Designing a minibinder against an archaeal DUF424 domain-containing protein

Target sequence: MILVKIHKSQDKEIISLCDKDLIGKTLQDGEIHLEVSESFYKGDEIKDEKELLDLLEKCPNINILGKESVEFAIKNNIIEKSNIIKIKGVPYAIKVAL

Starting binder: GSSEVYIITAKTAIKILRELRGVKIEKVSPTSALIEKSDEADRRIREVFKKHGYAGLFSSKFTDEDYEKLTILFANLKGNVTIPPQ

Predicted starting complex, target first:
């Protein structure tokens, strides 16, 4: 199950996608320490996929964590396979348009 | 911007974060980070970004807009990924 959280403050927007079963975990892989915090990742289940995809295509800043979330993003051309890294075997991708 | 849009991915952002270990960067909110503001930190940040091909991203002197770019990048990455100091 994919959780979606929209972070918007003034002119800044980040949308996070995260597999529900990752919430609250800490992933450690060498020197990388990824905290799957509720405040950043614990959003809502997808209710309208078409609306979500429109938001994702227009959002300059996206953070995607987990196999299901990353596969959804690739399938819908939100990110490319080359943008994915793995942290303790968990796929992770971000997009920041500056 | 009007001339170029830079896309930064997790792979590149982690390399940049690693090279900025001497610069204090702390998450403040999901969309904001506190970044050390000093001549030395600014010089180091420009140097690291230039190394990765982003020399045109920032002004020769950091403006409020330049700090906002850094803020959103590091809030997106830093708030979820940390690299301990050596």
């Amino acid at each position: 199950m994919i959780l979606v959280k929209i972070h918007k403050s003034q002119d800044k927007e980040i949308i996070s996608l995260c597999d529900k079963d990752l919430i609250g975990k800490t992933l450690q892989d060498g020197e990388i320490h990824l905290e799957v915090s509720e405040s950043f990742y614990k959003g809502d289940e997808i209710k309208d996929e078409k609306e979500l995809l429109d938001l994702l295509e227009k959002c300059p800043n996206i953070n995607i964590l987990g196999k299901e979330s990353v596969e959804f993003a690739i399938k819908n051309n939100i990110i490319e396979k080359s943008n994915i890294i793995k942290i303790k075997g968990v796929p992770y991708a971000i997009k920041v348009a500056l | 911007g009007s001339s170029e849009v830079y896309i930064i991915t997790a792979k590149t952002a982690i390399k940049i974060l690693r090279e900025l270990r001497g610069v204090k960067i702390e998450k403040v909110s999901p969309t904001s980070a506190l970044i050390e503001k000093s001549d030395e930190a600014d010089r180091r940040i420009r140097e690291v970004f230039k190394k990765h091909g982003y020399a045109g991203l920032f002004s020769s002197k950091f403006t409020d807009e330049d700090y906002e770019k850094l803020t959103i990048l590091f809030a997106n990455l830093k708030g979820n990924v940390t690299i301990p100091p050596q």

All structures and binding effects described here are computed predictions, not measurements.

1. With A10P/I14M/R18I in place, predicted binding falls below that of the starting design, which remains the running best. All three replacements lie in helix 1. P10 trades target Y92 for N83, M14 still rests against target I32, and I18 gives up the arginine's salt bridge to target E31. The missing charge and the fit of the rigid proline ring are plausible costs, though this trial cannot separate them.

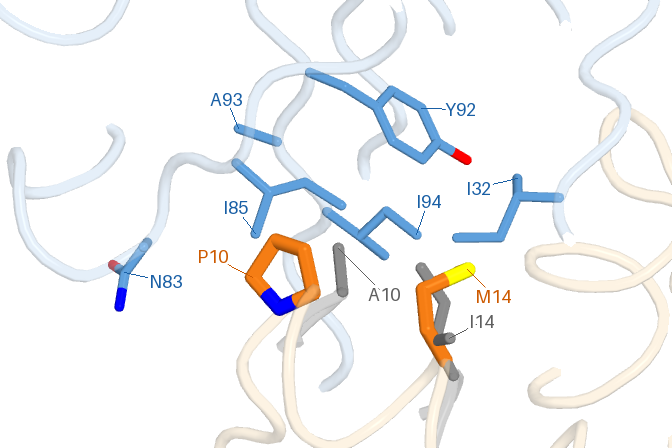
A10P/I14M beside target I32, N83, I85 and Y92, with old side chains in gray, new ones in orange and target residues in blue. Only one of the repeated predictions is pictured each time, with dashes for its possible hydrogen bonds; the text goes by what most predictions agree on, which may be fewer bonds.

2. When L57I/N76Y/L77V is introduced, the modelled complex is weaker. In helix 3, Y76 reaches more target residues than asparagine does, adding F40 and N61, but rearranges the hydrogen bonding around target N63. Meanwhile, loop residue I57 only grazes target L98, and the shorter V77 hardly reaches target I94. The ring's wider reach apparently does not repay the loss of leucine packing.

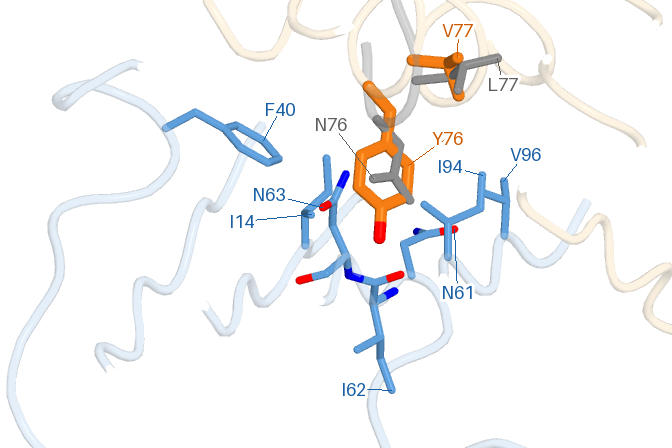
N76Y/L77V with target I14, F40, N63, I94 and V96.

3. R21E/I72A/A75K is a large loss for predicted binding. No reliable bound arrangement emerges, so only the old contacts offer clues. Loop residue R21 pairs with target E31, which a glutamate would probably repel. In helix 3, alanine removes most of the side chain that I72 lays against target K12 and I14, while K75 brings a charge near target F40.

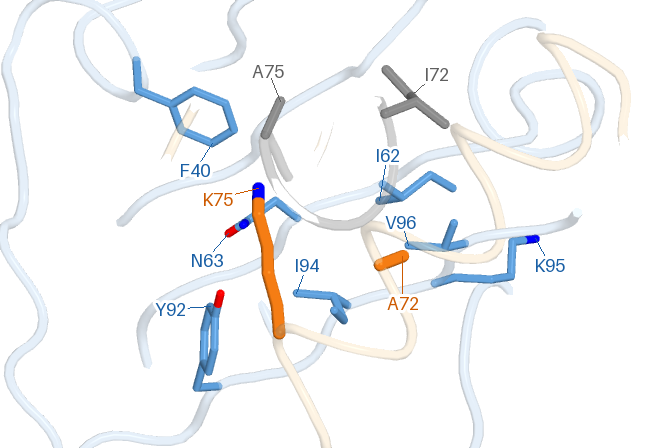
I72A/A75K, superimposed on the earlier design's pose, with target F40, N63, I94 and V96.

4. The binder is changed by Y6M/A10W/T82Y, and severe impairment of predicted binding follows. The variant cannot be placed on the target with confidence. Y6 in a loop and T82 in strand 3 bond through their backbones to target L98 and H33, whereas A10 nestles among target I85, Y92, A93 and I94. Crowding by tryptophan in this small space is a likely contributor.

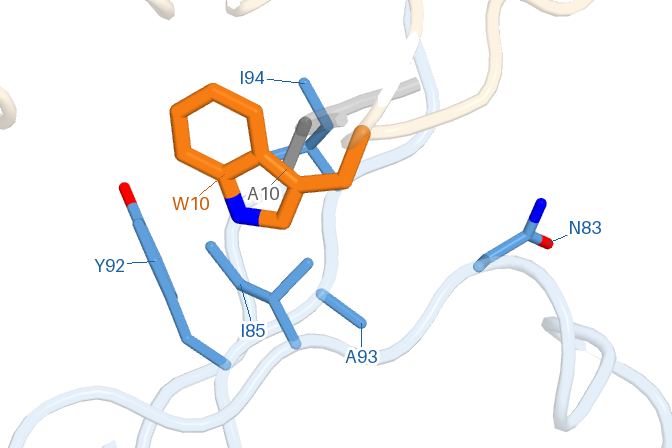
A10W with target I85, Y92, A93 and I94.

5. Carrying I8L/I72Y/N80F, the design is predicted to be a weaker binder than the running best. Loop residue L8 keeps its backbone bond to target V96 but leaves L98, and Y72 gains a hydrogen bond to the backbone of target E13. In helix 3, N80 bonds to the backbone of target E35 and touches F40 and Y41. F80 instead lies against target I32, I87 and Y92, suggesting that the ring displaces this part of the binder.

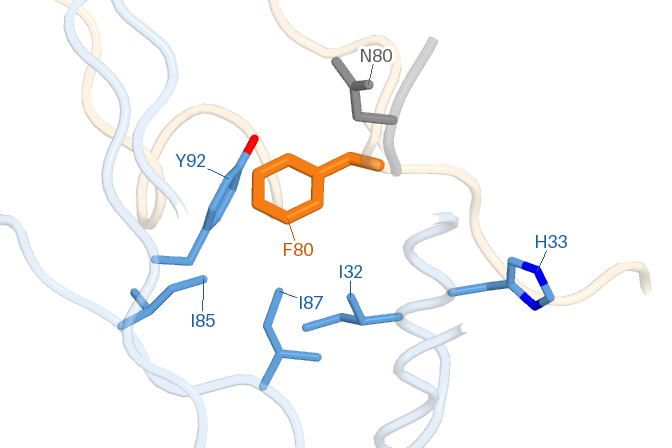
N80F near target I32, I87 and Y92, with the old binder superimposed on the new pose.

6. With K11R/L73V/T82I in place, computed binding falls sharply, and the bound geometry is uncertain. Beforehand, K11 in helix 1 leans on target I85, L73 in helix 3 covers target V96, and T82 pairs with the backbone of target H33. Valine may fit target V96 less well than leucine, but these contacts do not explain so large a drop.

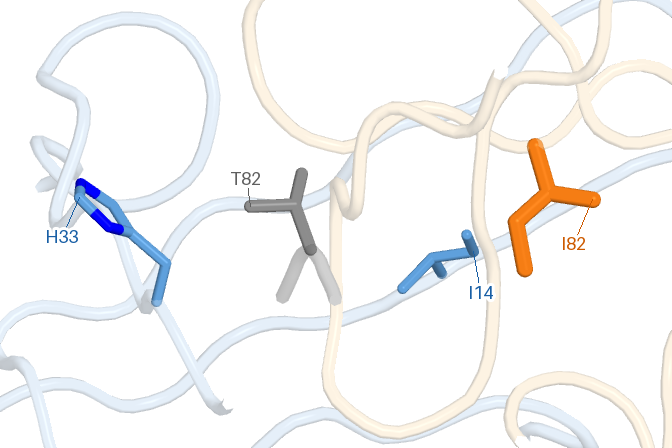
T82I, overlaid on the earlier design's pose, with target I14 and H33.

7. When Y6P/N80S/P84K is introduced, the predicted complex is tighter, and this variant becomes the running best. P6 preserves the backbone bond to target L98. S80 retains the one to target E35 and adds hydrogen bonds to target Y41 and Y92, whose hydroxyls may suit a small polar neighbour. Loop residue K84 touches target H33 and forms a new backbone bond with E31, perhaps because lysine has the backbone NH that proline lacks.

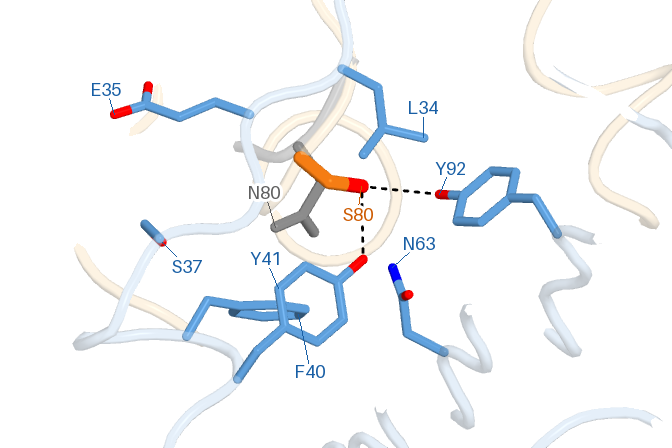
N80S among target L34, E35, Y41 and Y92.

8. L73I/L77A/S80R is a large loss for modelled binding. I73 meets target L98 instead of V96, while A77, like the leucine in the running best, only brushes target Y92 and I94. R80 keeps the backbone bond to target E35 but loses serine's hydrogen bonds to the target tyrosines. Positions 73 and 80 therefore offer the clearest possible causes.

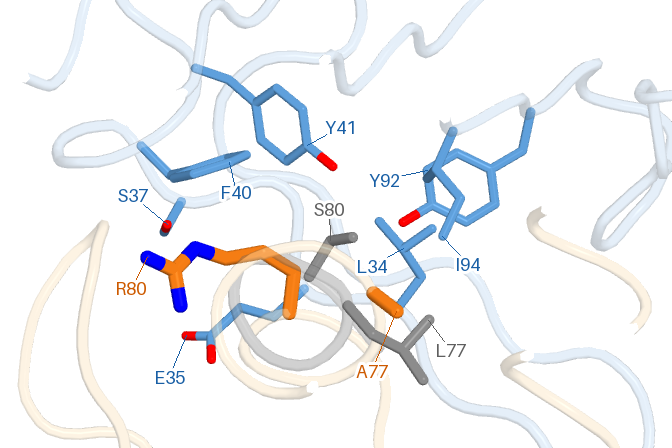
L77A/S80R with target E35, F40, Y41, Y92 and I94.

9. The binder is changed by F49V/V81H/T82S, and predicted binding is impaired. V49 in helix 2 loses a marginal contact with target L98. In strand 3, H81 stays against target L34 and Y92 and adds a hydrogen bond to the latter, while S82 maintains the backbone pairing. Histidine may suit this largely nonpolar patch poorly, and the bonds from P6 to target L98 and from N76 to target I62 also disappear.

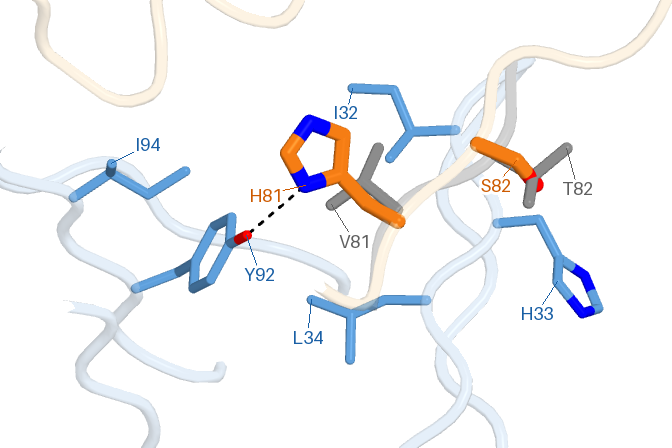
V81H/T82S beside target H33, L34 and Y92.

10. Carrying P6Q/E68R/A75F, the design is expected to bind more weakly than the running best. Q6 keeps the backbone bond to target L98. In helix 3, F75 gains packing against target H7 and I14, but R68 forfeits the glutamate's salt bridge to target K12. Charge reversal beside that lysine may hurt, as may the loss of the bond from N76 to target I62.

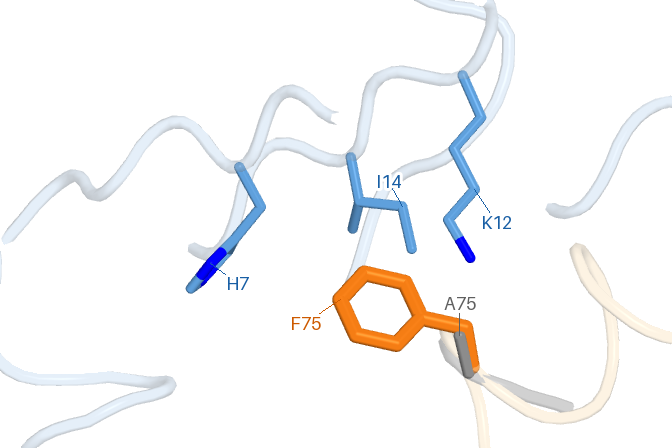
A75F with target H7, K12 and I14.

11. With I14K/A75L in place, predicted binding falls steeply, and no dependable complex is obtained. The binder's I14 normally lies against target I32, a hydrophobic partner that probably suits lysine poorly. A75 only skims target I14 and F40, but leucine could crowd them. Either replacement could be responsible.

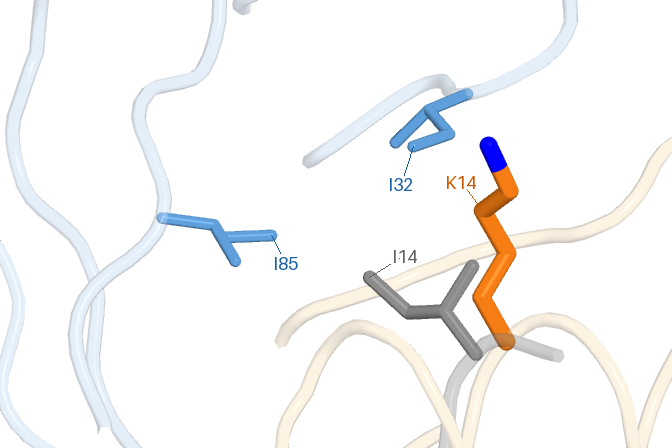
Binder I14K with target I32 and I85.

12. When I8V/I83L is introduced, the computed complex is tighter, and both replacements join the running best. V8 retains the backbone bond to target V96 and the packing against L98 that leucine loses in trial 5. In strand 3, L83 keeps target I32 and also reaches E31, and elsewhere L77 settles against target I94. The pair seems to refine shape while preserving hydrophobic character.

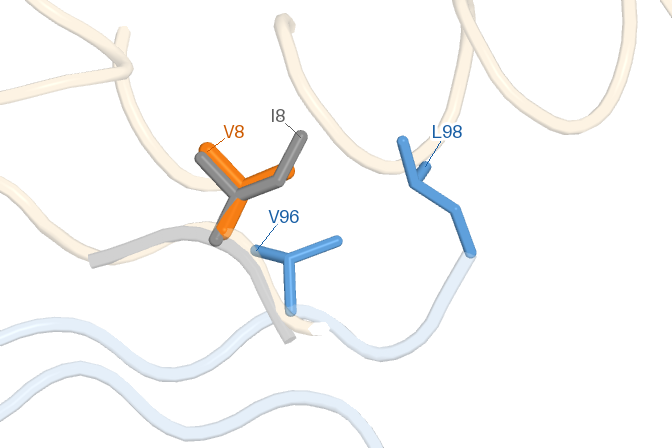
I8V beside target V96 and L98.

13. E68F/K84I is predicted to be roughly binding-neutral and is not carried forward. E68 scarcely touches target K12 in the current model, whereas F68 lies against both D11 and K12. I84 loses side-chain contact with target Q28 and E31 but keeps the E31 backbone bond and the H33 packing. Gains and losses may cancel, or the charge at position 84 may matter little.

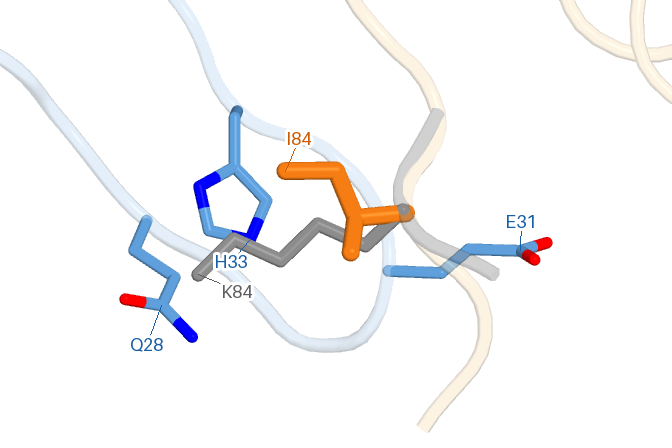
K84I with target Q28, E31 and H33.

14. The binder is changed by E68I/T82I, and weaker modelled binding follows. I68 has no lasting target contact. I82 preserves the backbone bond to target H33 and adds contact with E35, but its neighbours suffer: V81 leaves target L34, L83 leaves target E31, and K84 leaves target Q28. Isoleucine may subtly shift how the strand sits.

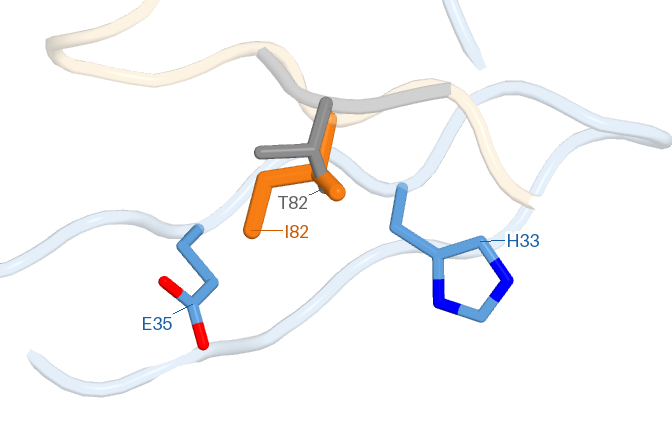
T82I beside target H33 and E35.

15. Carrying I7M/A10D/K11N, the design is predicted to be a far weaker binder than the running best. Loop residue M7 adds contact with target V96, while N11 largely withdraws from target I85. D10 gains a hydrogen bond to the backbone of target I85, yet puts a carboxylate into the hydrophobic site that alanine occupies. Stripping water from that charge probably costs more than the bond returns.

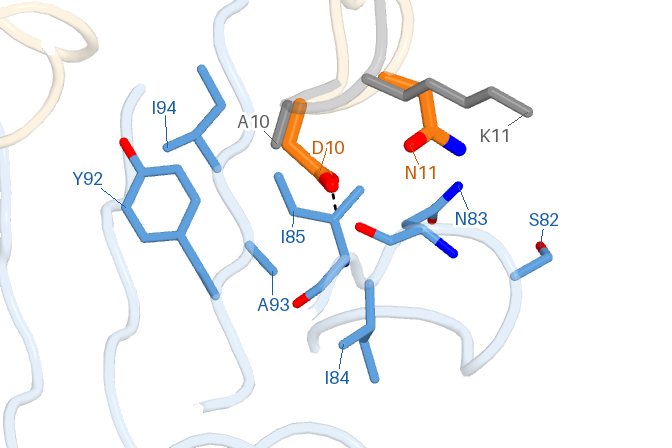
A10D/K11N among target S82, I84, I85, Y92 and A93.

16. With Y54F/A55P/V81I in place, predicted binding rises, giving a new running best. I81 keeps valine's contacts with target L34 and Y92 and extends to I32 and I87, plausibly filling the hydrophobic patch more completely. Loop positions 54 and 55 make no persistent target contact before or after, although they could contribute through the binder's fold.

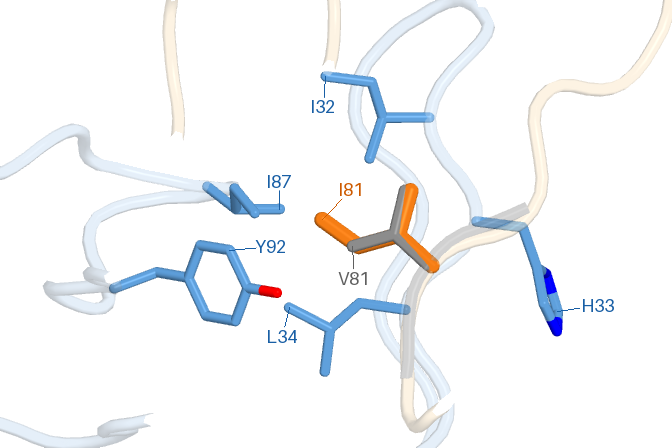
V81I among target I32, L34, I87 and Y92.

17. When T31V/T71S is introduced, the predicted complex is about as tight as before, and the running best stands. Loop residue V31 adds target E13 and I14 to threonine's contacts with H7 and K12, while S71 in helix 3 loses a faint contact with target K12. The extra packing may be offset as P30 parts from target F40 and S80 from target L34.

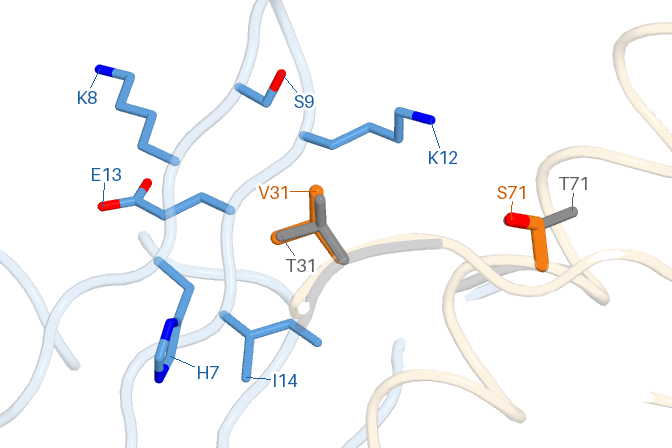
T31V/T71S with target H7, K12, E13 and I14.

The best design overall comes from trial 16. It carries Y6P/I8V/Y54F/A55P/N80S/V81I/I83L/P84K, has a confidently modelled interface, and is predicted to bind far better than the starting design.

Final binder: GSSEVPIVTAKTAIKILRELRGVKIEKVSPTSALIEKSDEADRRIREVFKKHGFPGLFSSKFTDEDYEKLTILFANLKGSITLKPQ

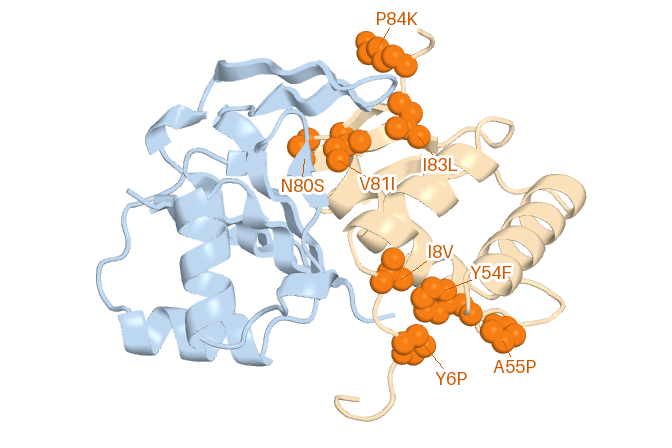
The whole final complex, with the target in pale blue, the binder in pale orange and the side chains that differ from the start as orange spheres.

For this target, the predictions favor backbone pairing supported by closely fitted side chains. Binder positions 6 and 8 bond to the backbone of target L98 and V96, and positions 80, 82 and 84 to that of target E35, H33 and E31. Along these segments, the favored combination has a small polar serine at 80 beside target Y41, threonine at 82, and aliphatic residues at 8, 81 and 83, with I81 covering target I32, L34, I87 and Y92.

Elsewhere, the predictions favor keeping the binder's A10 and A75 small, I14, I72 and L73 aliphatic and unchanged in shape, and N76 hydrogen-bonded to target I62 and N63. Arginines at 18 and 21 complement target E31. They disfavor bulk or charge at 10, lysine at 14, large side chains at 80, histidine at 81, and charge reversal at 21 or 68. Because every trial combines replacements, each of these single-position preferences remains an inference.